Mutating a nanobody against an ECF-type sigma factor

The target is an RNA polymerase ECF-type sigma factor from Sphingomonadales.

Target sequence: MTATGPEELKLLVREGDRRAFDELVKIEGTRQLAIATRALHNRELAEDAVQDAFASAWIARRRFDVSRPFGAWITRITLNKCRDIQRRNAVRNLFWMQKTYDDPTVPDESPDPEQTASDRAQLKRVEAEIEALPRKLRDALLLTTIDGFSYADAASILKVSPKTIEMRTYHARKRLKTALQEI

Starting nanobody, numbered sequentially like the target: QVQLQESGGGLVQAGGSLRLSCAASGGISSVRTMAWFRQAPGKAREFAAGISWSGGDTDYEDSVKGRFTISRDNAKNTMYLQMNSLKPEDTAVYYCAATRYGNRGIWFLLSLYAYWGKGTQVTVSS

All structures here are computer models, and every effect on binding is predicted from them rather than measured.

1. Would mutating the binder's tyrosine 101 to methionine and leucine 110 to isoleucine compromise its hold on the target? Prediction: Unlikely; the hold probably tightens. Met101 keeps the tyrosine's contact with target Gln51 but gives up Glu47. Ile110 retains a backbone hydrogen bond to target Asp22 and now also rests against it, while binder Leu112 reaches target Val25. The added packing may explain the gain, though neither mutation is tested alone. This mutant becomes the incumbent, the design on which further mutations are made.

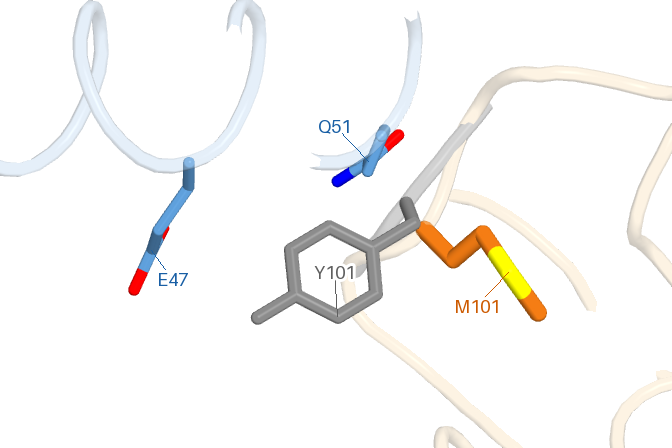
Tyrosine 101 to methionine beside target Glu47 and Gln51, with the old side chain gray, the new one orange and target residues blue. Throughout, dashed lines are the polar contacts of just the one model drawn; some don't hold up in repeat predictions, and the text doesn't count them.

2. How would binding shift if the binder took on arginine 100 to lysine, asparagine 103 to glutamine and leucine 112 to isoleucine? Prediction: It would likely weaken. Lys100 preserves the salt bridge to target Glu47. However, the longer Gln103 trades a hydrogen bond with target Asp52 for contacts with Gln51 and Ala55, and Ile112 loses target Val25. Length and branching seem to matter even between similar residues. The incumbent stays.

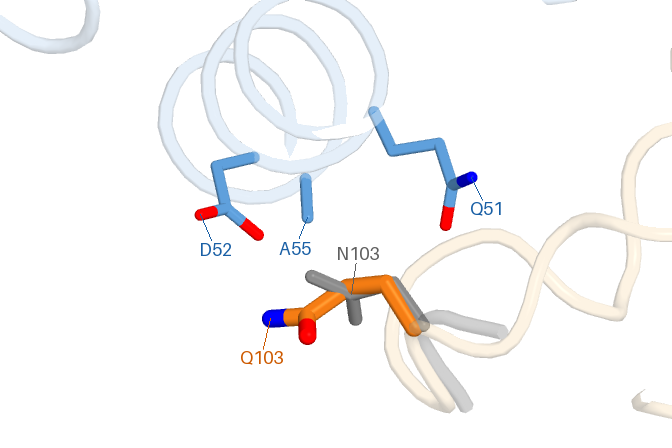
Asparagine 103 to glutamine, with target Gln51, Asp52 and Ala55.

3. How does mutating the binder's arginine 100 to threonine, isoleucine 106 to tyrosine and leucine 109 to phenylalanine change affinity? Prediction: It probably lowers it sharply. In the incumbent, Arg100 pairs with target Glu47, Ile106 lies against target Gln51 and Ala55, and Leu109 meets target Phe21, Asp22 and Val25. The mutant cannot be placed reliably, so lost charge and crowding by the rings are only possible causes.

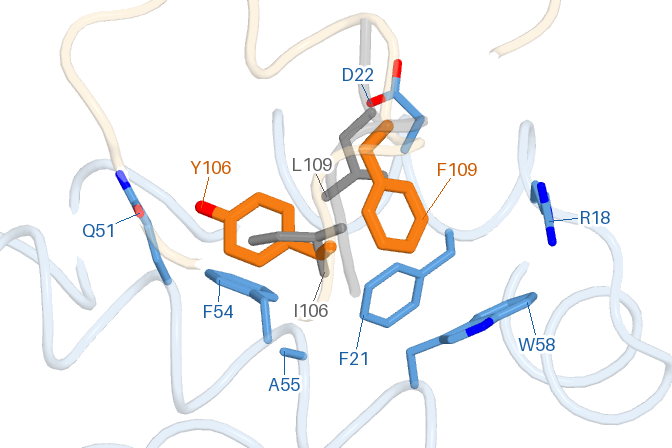
Leucine 109 to phenylalanine and isoleucine 106 to tyrosine, near target Phe21, Asp22, Gln51 and Ala55.

4. What happens to affinity when methionine 101 to asparagine, glycine 102 to tyrosine and phenylalanine 108 to lysine enter the binder? Prediction: Affinity falls. Phe108 sits among target Arg18, Phe21 and Trp58, whereas Lys108 loses the aromatic partners and brings a positive charge near Arg18, which probably repels it. Binder positions 101 and 102 both let go of target Gln51. The binder moves, and its Arg100 switches from target Glu47 to Asp48.

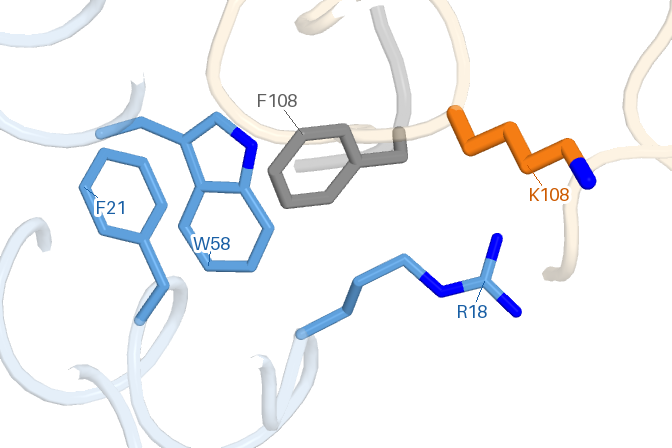
Phenylalanine 108 to lysine, with target Arg18, Phe21 and Trp58.

5. Does mutating the binder's arginine 32 to asparagine and glycine 102 to leucine disrupt association? Prediction: Yes, severely. Neutral Asn32 loses the salt bridge to target Asp48, and Leu102 only grazes target Gln51, where glycine makes a backbone hydrogen bond. Binder Asn103 also releases target Asp52. A new salt bridge from binder Arg104 to that aspartate apparently fails to compensate.

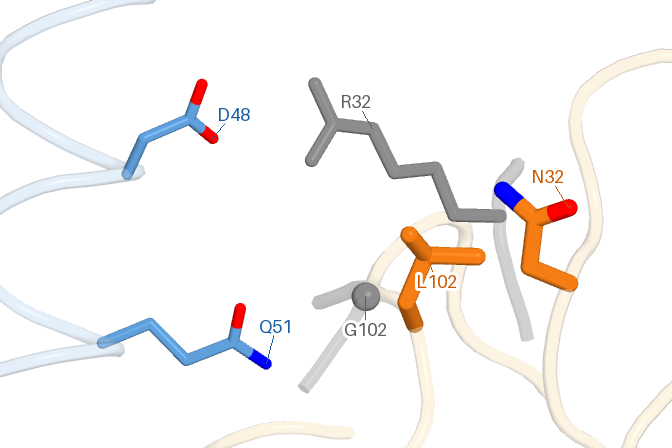
Glycine 102 to leucine and arginine 32 to asparagine, with target Asp48 and Gln51.

6. Would changing the binder's arginine 100 to asparagine, glycine 102 to glutamine and isoleucine 106 to leucine compromise its hold? Prediction: Yes, probably by a wide margin. Gln102 keeps the backbone bond to target Gln51, and Leu106 settles against target Phe54, Ala55 and Trp58. But Asn100 loses the salt bridge to target Glu47, and the binder's Asn103 and Leu112 part from target Asp52 and Val25. These losses may outweigh the new packing.

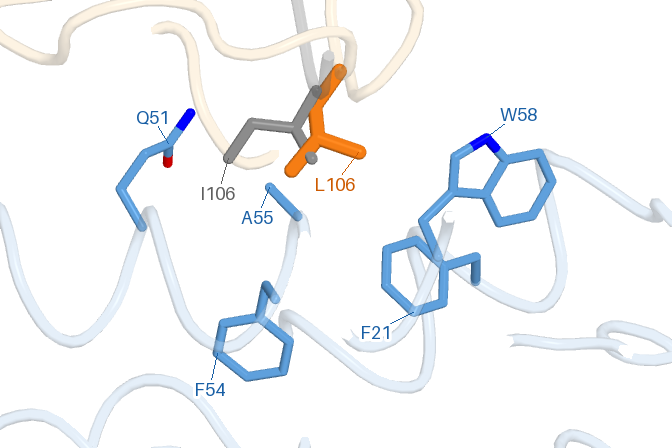
Isoleucine 106 to leucine, near target Gln51, Phe54, Ala55 and Trp58.

7. How would binding shift if the binder took on leucine 109 to phenylalanine and serine 111 to threonine? Prediction: It would likely weaken greatly. The incumbent's Ser111 hydrogen-bonds to target Asp22 through both backbone and side chain, close to where Leu109 meets target Phe21 and Val25. Both mutations add bulk where room may be scarce, but no dependable model of the complex emerges to confirm this.

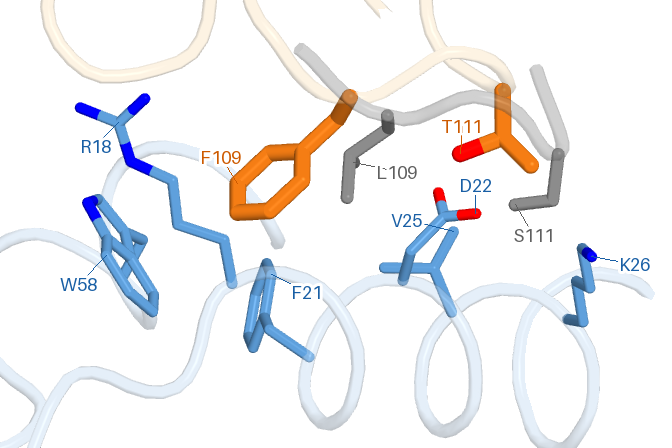
Leucine 109 to phenylalanine and serine 111 to threonine, near target Phe21, Asp22, Val25 and Lys26.

8. How does mutating the binder's arginine 32 to phenylalanine and asparagine 103 to serine change affinity? Prediction: It probably lowers it a great deal. Phe32 cannot replace the salt bridge to target Asp48. Ser103, perhaps too short to reach target Asp52, loses that hydrogen bond and merely brushes Ala55. Either loss on this acidic stretch could be responsible.

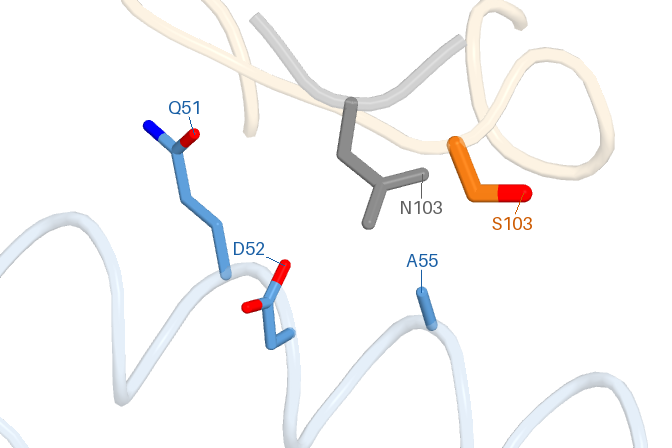
Asparagine 103 to serine, with target Gln51, Asp52 and Ala55.

9. What happens to affinity when the binder receives arginine 32 to lysine, methionine 101 to tyrosine and leucine 112 to phenylalanine? Prediction: Affinity falls. Tyr101 regains target Glu47, and Phe112 touches target Phe54 as well as Val25. Yet Lys32, despite its charge, loses target Asp48, and binder Ile106 and Ser111 slip off target Gln51 and Lys26. The new aromatic contacts seem insufficient, and the incumbent stays.

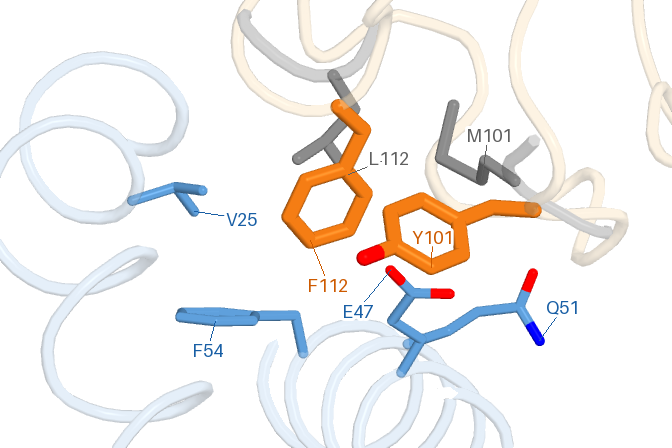
Leucine 112 to phenylalanine and methionine 101 to tyrosine, with target Val25, Glu47, Gln51 and Phe54.

10. Does changing the binder's isoleucine 106 to valine, leucine 109 to tyrosine and serine 111 to asparagine disrupt association? Prediction: Yes, heavily. No trustworthy placement is found, so the reasons are conjecture. Valine shortens a side chain that covers target Gln51 and Ala55, tyrosine may crowd target Phe21 and Val25, and asparagine may not reproduce serine's bonds to target Asp22.

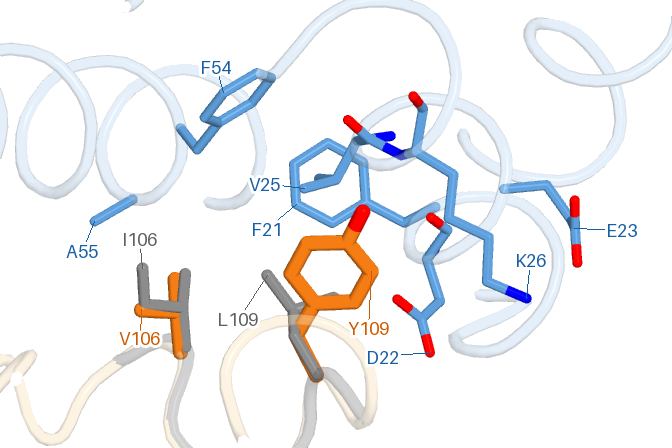
Leucine 109 to tyrosine and isoleucine 106 to valine, overlaid on the incumbent's pose near target Phe21, Val25, Phe54 and Ala55.

11. Would mutating the binder's glycine 102 to threonine, glycine 105 to isoleucine and isoleucine 110 to leucine compromise its hold? Prediction: Unlikely; the hold probably tightens. Thr102 keeps the backbone bond to target Gln51 and adds a side-chain hydrogen bond to it. Gly105 hardly reaches target Trp58, whereas Ile105 covers the target's nonpolar Ala55 and Ile59. Together these gains plausibly outweigh Leu110's loss of bonding and packing with target Asp22. All three mutations pass into the new incumbent.

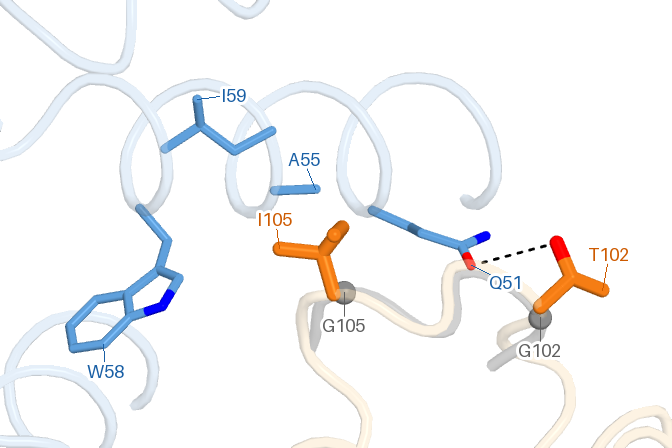
Glycine 105 to isoleucine and glycine 102 to threonine, with target Gln51, Ala55, Trp58 and Ile59.

12. How would binding shift if the binder took on leucine 110 to tryptophan, serine 111 to threonine and leucine 112 to asparagine? Prediction: It would likely become much weaker. The mutated segment leaves target Asp22, Val25 and Lys26 for Gln122 and Glu182. Its new hydrogen bonds belong to another binding arrangement, which suggests that it no longer suits the original site.

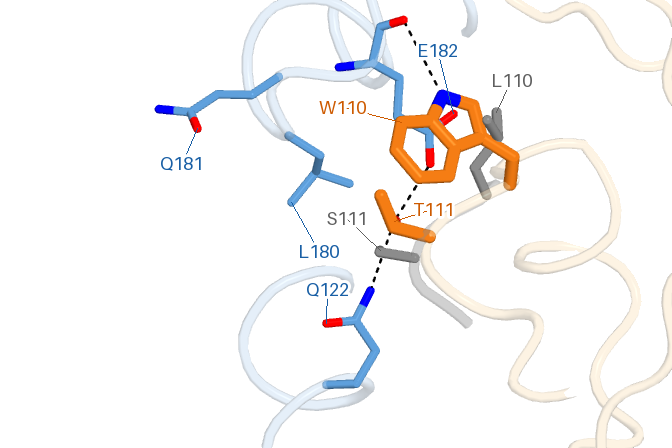
Serine 111 to threonine and leucine 110 to tryptophan near target Gln122 and Glu182, with the incumbent overlaid on the mutant's pose.

13. How does mutating the binder's phenylalanine 108 to leucine and serine 111 to glycine change affinity? Prediction: It probably lowers it steeply. Leucine lacks the ring that nestles among target Arg18, Phe21 and Trp58, and glycine lacks the hydroxyl that bonds to target Asp22. Both could matter, but the mutant's position is too uncertain to read its contacts.

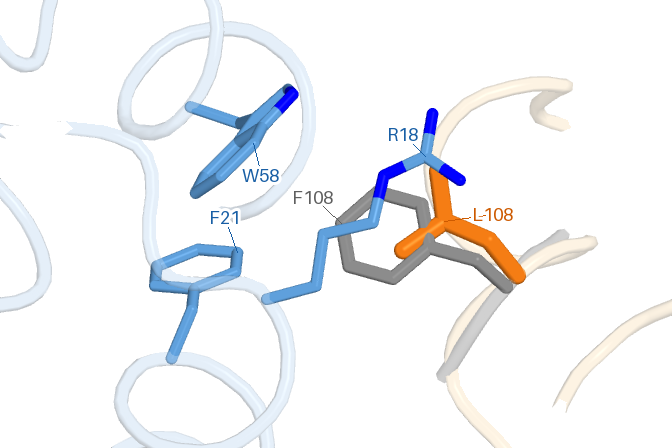
Phenylalanine 108 to leucine, overlaid on the incumbent's pose beside target Arg18, Phe21 and Trp58.

14. What happens to affinity when aspartate 57 to isoleucine and leucine 110 to isoleucine are introduced into the binder? Prediction: Affinity rises. Ile110 restores the backbone hydrogen bond to target Asp22, which Leu110 only skims. Binder position 57, in CDR2, has no lasting contact with the target before or after, so contacts cannot explain any share it has in the gain. Both mutations join the incumbent.

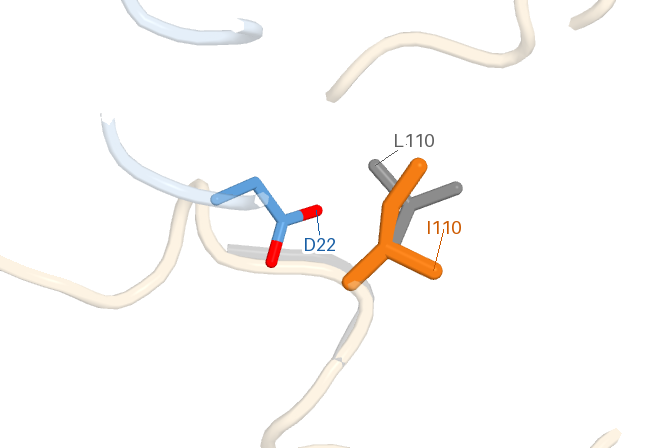
Leucine 110 to isoleucine, with target Asp22.

15. Does mutating the binder's phenylalanine 108 to tyrosine and leucine 112 to aspartate disrupt association? Prediction: Yes, drastically. Tyrosine adds a hydroxyl to the ring facing target Phe21 and Trp58, and aspartate puts a charge where leucine meets target Val25. Burying polar groups is often costly, though without a credible complex this remains an inference.

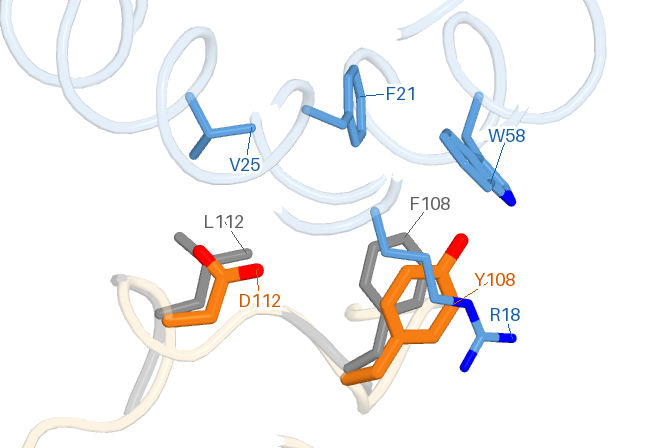
Phenylalanine 108 to tyrosine and leucine 112 to aspartate, overlaid on the incumbent's pose beside target Arg18, Phe21, Val25 and Trp58.

16. Would changing the binder's phenylalanine 108 to tyrosine and serine 111 to glycine compromise its hold? Prediction: Yes, probably severely. The mutant finds no convincing position on the target. It may suffer from gaining a hydroxyl near target Phe21 and Trp58, from losing one at target Asp22, or from both. The incumbent stays.

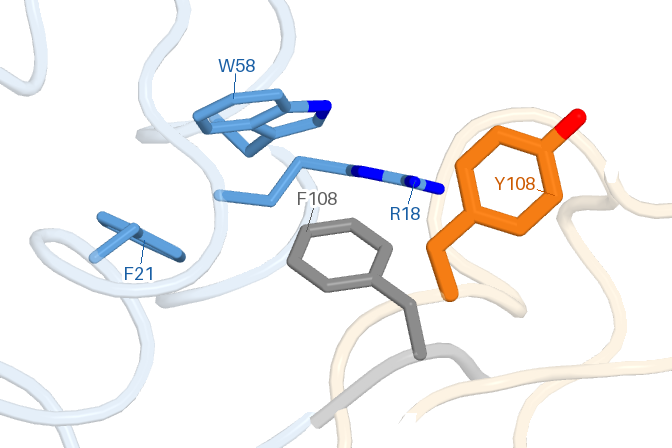
Phenylalanine 108 to tyrosine, with target Arg18, Phe21 and Trp58.

The best design is mutant 14, predicted to bind far better than the start. It carries aspartate 57 to isoleucine, tyrosine 101 to methionine, glycine 102 to threonine, glycine 105 to isoleucine and leucine 110 to isoleucine.

Final sequence: QVQLQESGGGLVQAGGSLRLSCAASGGISSVRTMAWFRQAPGKAREFAAGISWSGGITDYEDSVKGRFTISRDNAKNTMYLQMNSLKPEDTAVYYCAATRMTNRIIWFLISLYAYWGKGTQVTVSS

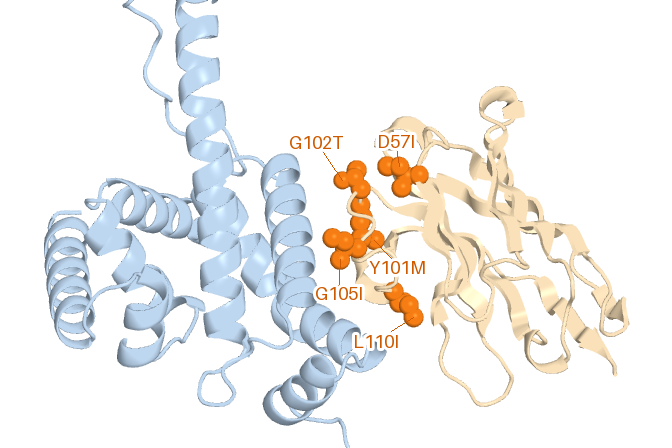
The final complex, with the target pale blue, the binder pale orange and side chains that differ from the start as orange spheres.

The predictions favor a binder that lays CDR3 across the target's helices. Its nonpolar contacts come from Ile105 on target Ala55 and Ile59, Ile106 on target Phe54 and Ala55, Phe108 among target Arg18, Phe21 and Trp58, and Leu109 and Leu112 around target Val25.

Alongside these, they favor polar groups of the right reach: Arg100 for target Glu47, Thr102 with its backbone bond to target Gln51, Asn103 for target Asp52, and the small Ser111 with the Ile110 backbone for target Asp22. Binder Arg32 also seems worth keeping, since every mutant replacing it fares worse, although its salt bridge is not among the final contacts.

They disfavor mutants that replace the binder's Phe108 or Ser111, put rings at 109, make 112 polar, or alter Arg100 or Asn103, even conservatively. Because the mutations always come in groups, each preference is inferred from combinations.